Substitutions in a minibinder against holo-[acyl-carrier-protein] synthase

The target was holo-[acyl-carrier-protein] synthase from Borreliaceae.

Target sequence: MKSIGCDIIKVERFKNFLENKKKMERFFTHKEIENFKLKGGSIIESLAGKFAAKESLIKALSPLLQYKINYTLKDIEVIKSLKGNAEFCLHNEVEKFAIKMNLKLYLTISHEKEYAIAFVIVEN

Starting minibinder sequence: HHGYWKRVLPLMTPEQKKIFRLLVKAVMKALRQFAAANGVDMTEAEIRQEAREIAAEILEPIFGLPPQ

Modelled complex:
Amino acid sequence: MKSIGCDIIKVERFKNFLENKKKMERFFTHKEIENFKLKGGSIIESLAGKFAAKESLIKALSPLLQYKINYTLKDIEVIKSLKGNAEFCLHNEVEKFAIKMNLKLYLTISHEKEYAIAFVIVEN
Amino acid sequence: HHGYWKRVLPLMTPEQKKIFRLLVKAVMKALRQFAAANGVDMTEAEIRQEAREIAAEILEPIFGLPPQ
């Protein structure tokens, strides 16, 4: 276990995100936005969970960085595996850094009515 | 059994305990994935105790809990 990161977010922070295309596209990829096509409150929880996951990875990588890399939150894409688990799909400089350092990433996202929490383990 | 999480849990508000339990669940899930991937044998009790310690350490600066 090389590093960890955690983020805790109130779900209601995202209640108006779906109505703001610019906010959505600022933080989420096209693929992530398409995957938010679930009805009801689960969409807002999914948004909060994915945002918390991105922030958790940033926190986990911060002490490992020996030089500045350029990235946006869209470079840290959150996808579902075939088994339904949340996973990272990294792009650009973040991807190259993870490959260079041979990083293995373990992501979990947990939701309740009011909160979304993400927890990341970074290992090599 | 007498880890940091046990000392600070009584100091948490009901809201903080809710967040603590949610974080413990997330950490337990990650520890199961990590243990499986690395061939580490951990019981559910061991996973829960380790997750509680990690969660308490994460929340210490966030909740203003006394340090270890």

All structures and binding effects described here were computed, not measured.

The first variant carried Phe34→Leu in binder helix 2, where the phenylalanine had packed against target Tyr106, Ile121 and Glu123. Judged against the starting design, it conferred improved predicted binding and became the current lead. Leu34 contacted target Lys2 and Tyr106, while binder Ala30 lost its contact with target Thr108 and binder Asn38 its hydrogen bond to Tyr106. The smaller side chain may have fitted more easily beside Tyr106, although the contacts alone did not explain the gain.

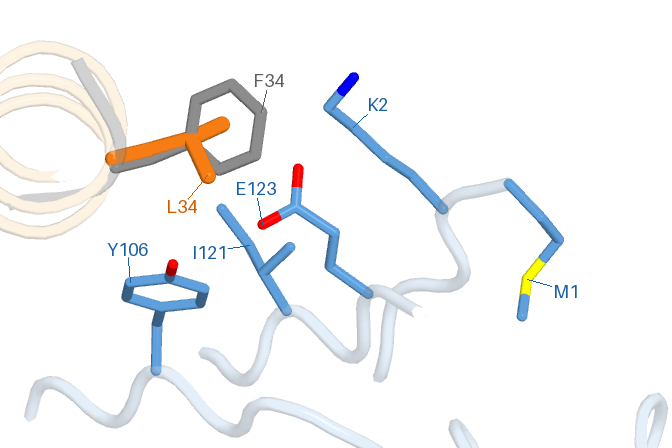
Phe34→Leu near target Lys2, Tyr106, Ile121 and Glu123, with the old side chain in gray, the new one in orange and target residues in blue. Dashes in these pictures mark polar contacts in a single prediction; the discussion ignores those that don't recur across predictions.

The next variant combined Val27→Ile in helix 2 with Arg52→Gln and Glu60→Arg in helix 3. Only Val27 had made a steady contact, with target Phe119. Versus the current lead, this was predicted to be an equally good binder, and it was not kept. Ile27 still rested on Phe119 and the other two positions remained unengaged, consistent with an interface left much as it was.

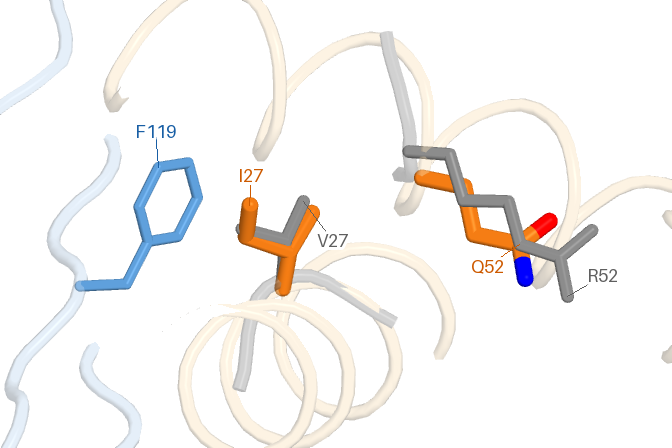
Val27→Ile and Arg52→Gln, shown with target Phe119.

Leu59→Ala shortened a helix 3 residue that had only grazed target Ile8. The modelled result was a regression from the current lead. Ala59 made no lasting contact, and binder Leu23 no longer packed against target Cys6, suggesting that Leu59 helped hold other interface residues in place.

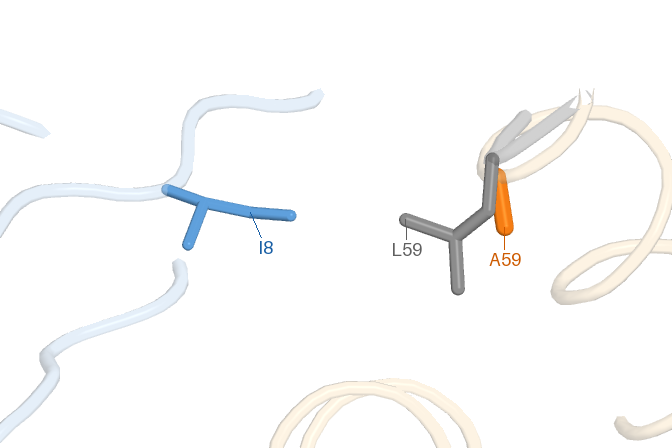
Leu59→Ala beside target Ile8.

Leu59→Asn replaced the same leucine, at the edge of target Ile8, with a polar residue of similar size. It diminished predicted binding relative to the current lead. Asn59 did not engage the target, and although binder Ile62 now reached Ile8, binder Leu23 again lost target Cys6. The position therefore seemed to need nonpolar bulk, which neither alanine nor asparagine adequately supplied.

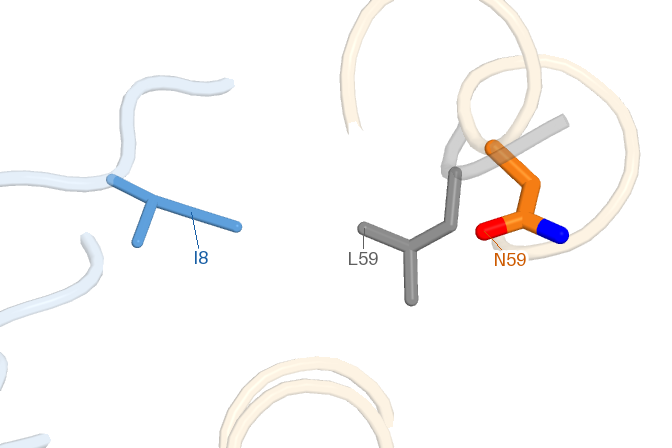
Leu59→Asn beside target Ile8.

Leu22→Trp altered a helix 2 residue nestled among target Ser110, Glu112, Tyr115 and Ile117. Versus the current lead, the variant was predicted to be much the weaker binder. It could not be placed reliably on the target, probably because the rigid indole was too large for the space that leucine filled.

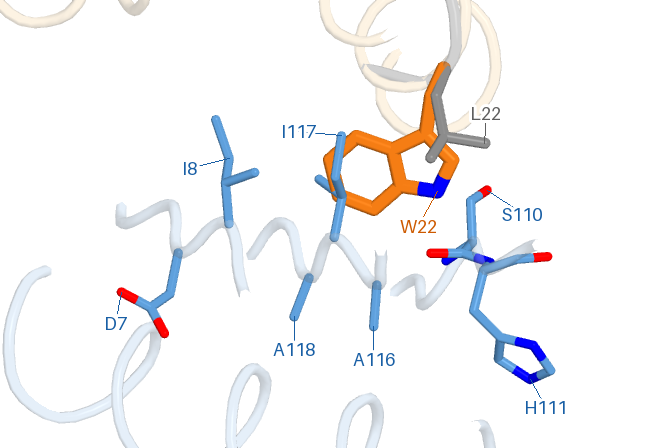
Leu22→Trp superimposed on the lead's pose, with target Ile8, Ser110, His111 and Ile117.

Gln33→Trp enlarged a helix 2 residue that had lightly brushed target Tyr106, Leu107 and Thr108. Computed binding was a step back from the current lead. Trp33 packed against target Asn85 and Tyr106, so the contacts did not account for the decline. Accommodating the large ring may have cost more than its packing returned.

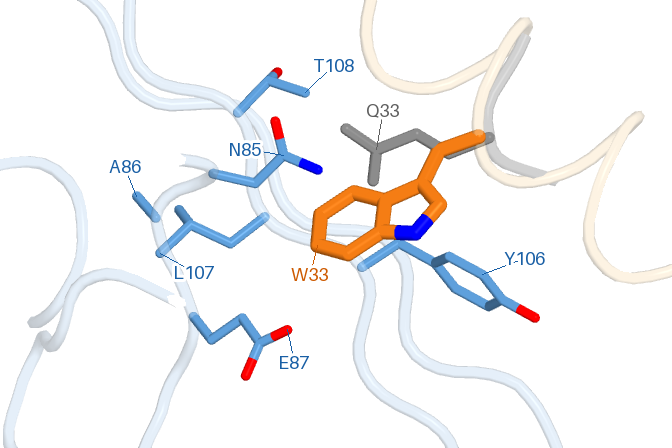
Gln33→Trp with target Asn85, Tyr106, Leu107 and Thr108.

Ile19→Phe, Gln33→Phe and Leu59→Tyr placed aromatic rings in helices 2 and 3. Ile19 had lain against target Ile8 and Tyr115, while Gln33 had skimmed target Tyr106 to Thr108 and Leu59 had just reached Ile8. Judged against the current lead, the combination greatly diminished predicted binding. No dependable bound structure emerged. Crowding near Ile8 was a plausible cause, but no single substitution could be blamed.

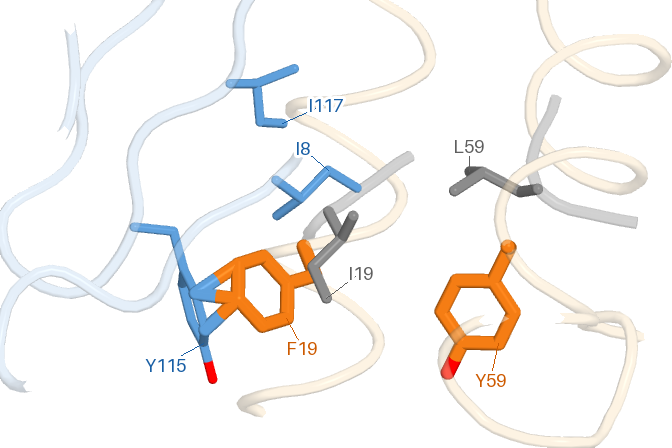
Ile19→Phe and Leu59→Tyr with target Ile8, Tyr115 and Ile117.

Ala26→Tyr, Gln33→Ser and Ala37→Asn all fell in helix 2. Ala26 had formed a backbone hydrogen bond with target Thr108, Gln33 had made glancing contact with the same strand, and Ala37 had rested on target Tyr106. The variant was expected to bind far more weakly than the current lead, and its position on the target was uncertain. Because Ala26 sat so close to the strand, tyrosine probably lacked room there, though the other substitutions may have contributed.

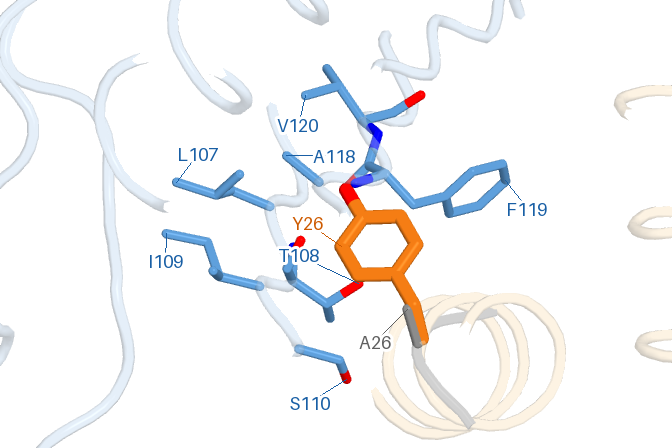
Ala26→Tyr superimposed on the lead's pose, with target Thr108, Ile109, Ser110 and Phe119.

Another variant joined Lys25→Gln in helix 2 to Ile54→Tyr and Leu59→Ser in helix 3. Ile54 had packed against target Phe119, whereas Lys25 and Leu59 had only marginal contact with target Ser110 and Ile8, respectively. The prediction was a regression from the current lead. Tyr54 contacted target Ile4 instead, and Gln25 and Ser59 had no steady partners. Binder Ile58 lost Ile4, and binder Leu23 lost target Cys6. The latter loss echoed the single substitutions at position 59, making the serine a likely contributor.

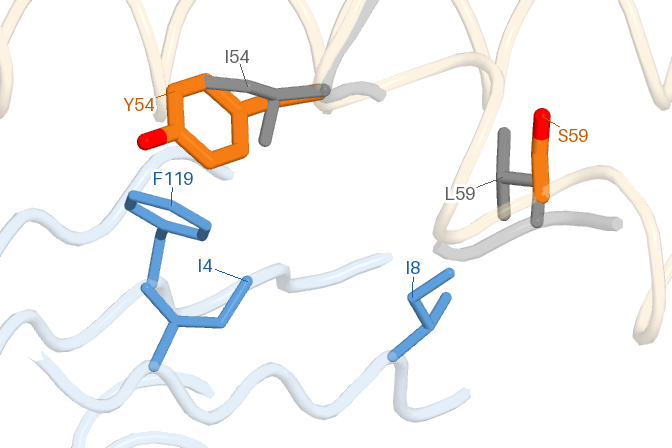
Ile54→Tyr and Leu59→Ser with target Ile4, Ile8 and Phe119.

Lys18→Asn replaced a helix 2 lysine that had formed a salt bridge with target Glu114. Relative to the current lead, it conferred weaker modelled binding. The short, neutral asparagine made no stable contact. A new salt bridge between binder Arg21 and target Glu112 apparently did not make up for the lost charge pair.

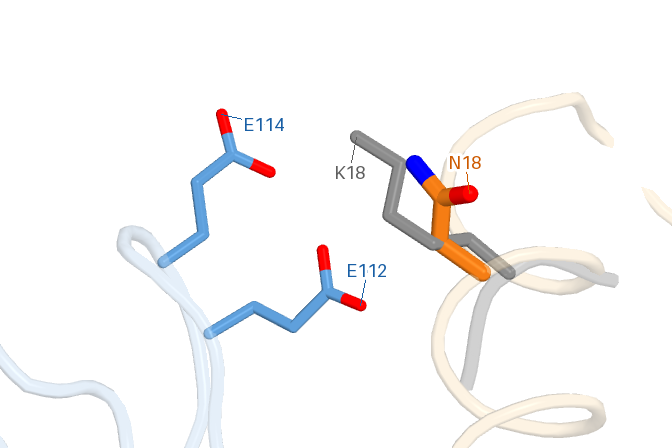
Lys18→Asn with target Glu112 and Glu114.

Glu60→Arg alone reversed the charge of a helix 3 residue that had no steady contact with the target. The variant was predicted to bind about as well as the current lead, which was retained. Arg60 also found no partner, in keeping with the earlier neutral result for the variant that included it.

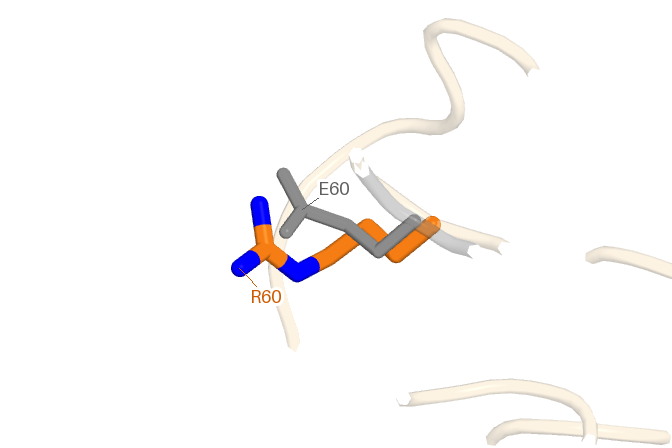
Glu60→Arg, with no target residue near enough to be drawn.

Glu15→Met changed a residue early in helix 2 that had both packed against target Tyr115 and hydrogen-bonded to it. Computed binding fell below that of the current lead. Met15 kept the packing but not the hydrogen bond, and binder Leu34 lost its contact with target Lys2. Nonpolar contact alone appeared to be a poor replacement for the carboxylate's interaction with the tyrosine.

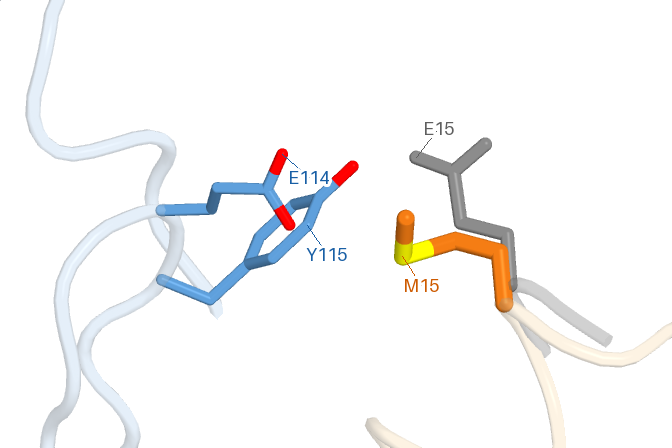
Glu15→Met with target Glu114 and Tyr115.

Lys29→Arg in helix 2, Met42→Arg in a loop and Ile54→Arg in helix 3 were introduced together. Lys29 had contacted target Thr108 and Ile54 target Phe119, while Met42 had no regular partner. Judged against the current lead, the set improved predicted binding, and all three substitutions were carried forward. Arg29 kept the Thr108 contact and added hydrogen bonds to target Ser110 and the backbone of target Ile109. Arg54 packed against target Met1, and Arg42 remained unengaged. Binder Ala30 regained Thr108, while binder Leu34 lost target Lys2. A guanidinium group is well suited to donating hydrogen bonds along a strand, so Arg29 offered the likeliest explanation, but its effect was not isolated.

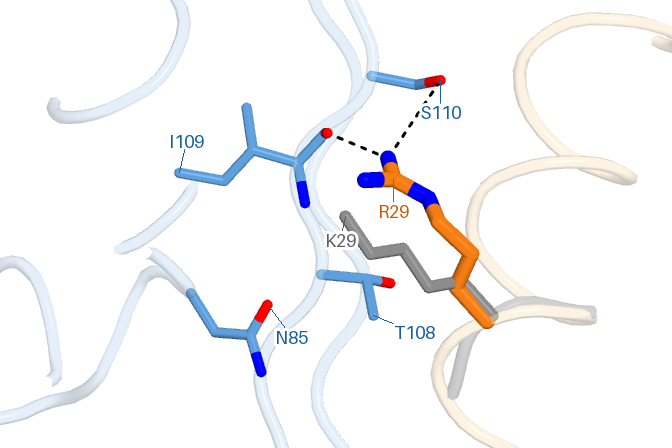
Lys29→Arg with target Asn85, Thr108, Ile109 and Ser110.

Glu60→Arg was then made in this new background, where Glu60 still had no steady target contact. Versus the current lead, the variant was predicted to be the stronger binder, and it took over as lead. Arg60 did not engage the target either, so the contacts did not explain why a previously neutral substitution now helped. Longer-range electrostatics or an effect on the binder's own fold was possible.

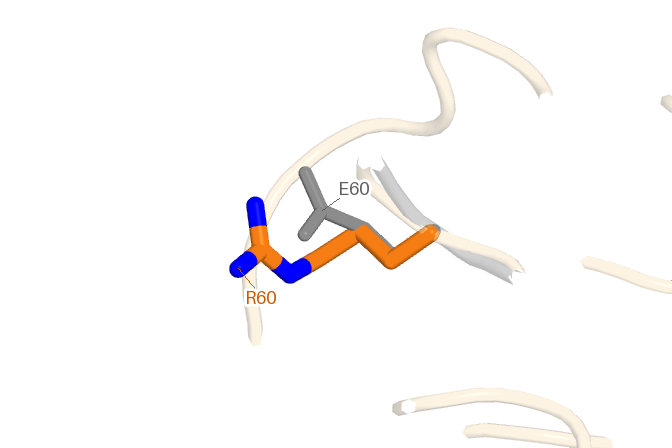
Glu60→Arg in the binder, with no target residue within drawing distance.

Leu23→Tyr changed a helix 2 residue that had sat against target Cys6 and Ile117. The modelled outcome was a large regression from the current lead, with no well-defined binding position. This nonpolar patch probably could not accommodate the larger ring and its hydroxyl group.

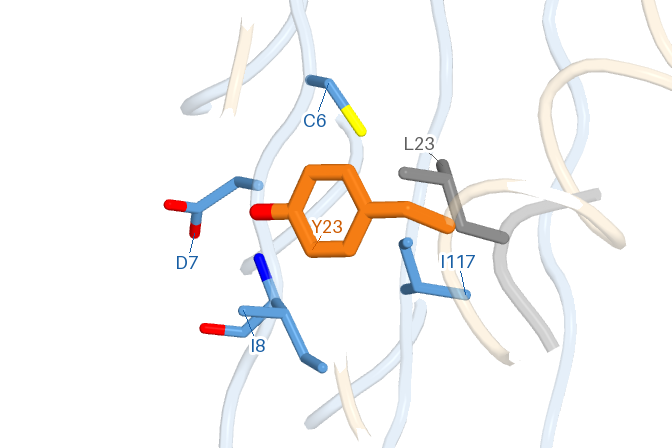
Leu23→Tyr with target Cys6, Asp7, Ile8 and Ile117.

Leu11→Lys put a charge on helix 1, at a position with no persistent target contact. It conferred essentially no change in predicted binding relative to the current lead and was not adopted. Lys11 likewise stayed off the target. Binder Ala30 lost its contact with target Thr108, apparently at little cost.

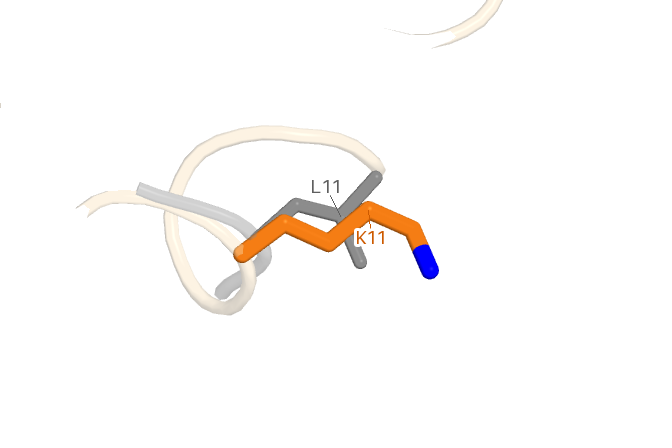
Leu11→Lys, with no target residue close enough to appear.

Leu22→Asn, Arg29→Ala and Gln33→His were combined along helix 2. Leu22 had packed among target Ser110, Glu112, Tyr115 and Ile117. Arg29 had lain on target Thr108 and hydrogen-bonded to Ile109 and Ser110, and Gln33 had grazed target Tyr106 to Thr108. Versus the current lead, the variant was predicted to be a far weaker binder. No reliable complex was obtained. Removing both the leucine's packing and the arginine's hydrogen bonds was the probable cause, though the three effects could not be separated.

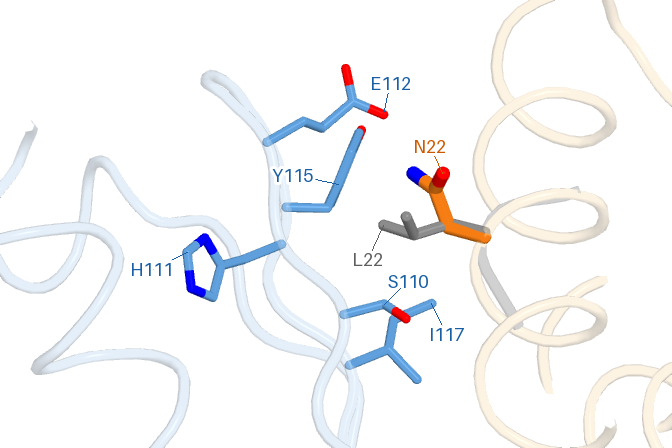
Leu22→Asn superimposed on the lead's pose, with target Ser110, Glu112, Tyr115 and Ile117.

The best design overall carried Lys29→Arg, Phe34→Leu, Met42→Arg, Ile54→Arg and Glu60→Arg. It was predicted to bind far better than the starting design, and its interface was modelled with confidence.

Final sequence: HHGYWKRVLPLMTPEQKKIFRLLVKAVMRALRQLAAANGVDRTEAEIRQEARERAAEILRPIFGLPPQ

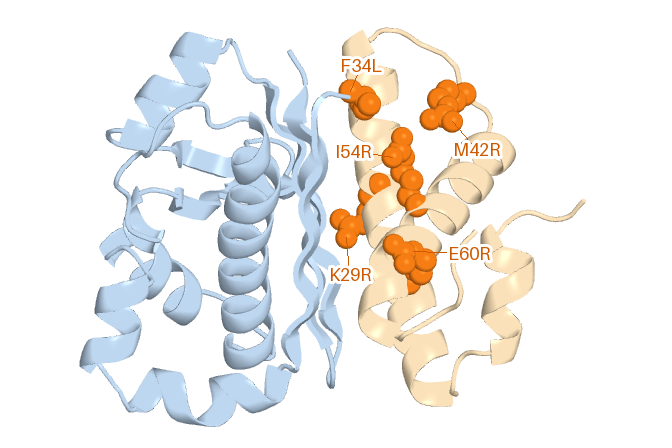
The final complex, with the target in pale blue, the binder in pale orange and the side chains that differ from the start as orange spheres.

The predictions favored a binder whose helix 2 laid compact nonpolar side chains across the target's strands. Binder Ile19, Leu22 and Leu23 covered the patch formed by target Cys6, Ile8, Tyr115 and Ile117, while binder Val27 and Ala30, with Ile58 from helix 3, met target Phe119. Binder Ala26 and Ala37 sat close to target Thr108 and Tyr106, respectively. Leucine was preferred to phenylalanine at position 34, where it finally contacted target Tyr106, Ile121 and Glu123. Around this core, the predictions favored binder Glu15 for its hydrogen bond to target Tyr115 and binder Lys18 for its salt bridge to target Glu114. Binder Arg29, which bonded to target Ile109 and Ser110, was favored as part of a set with Arg42 and Arg54, and Arg60 helped only once that set was present.

The predictions disfavored large aromatic residues at binder positions 22 and 23 most strongly among single substitutions. They also argued against tryptophan at 33, giving up the polar interactions at 15 and 18, and a small or polar residue in place of Leu59, despite its slight direct contact. Bulk at positions 19 and 26 was suspect as well, but was tested only in combination.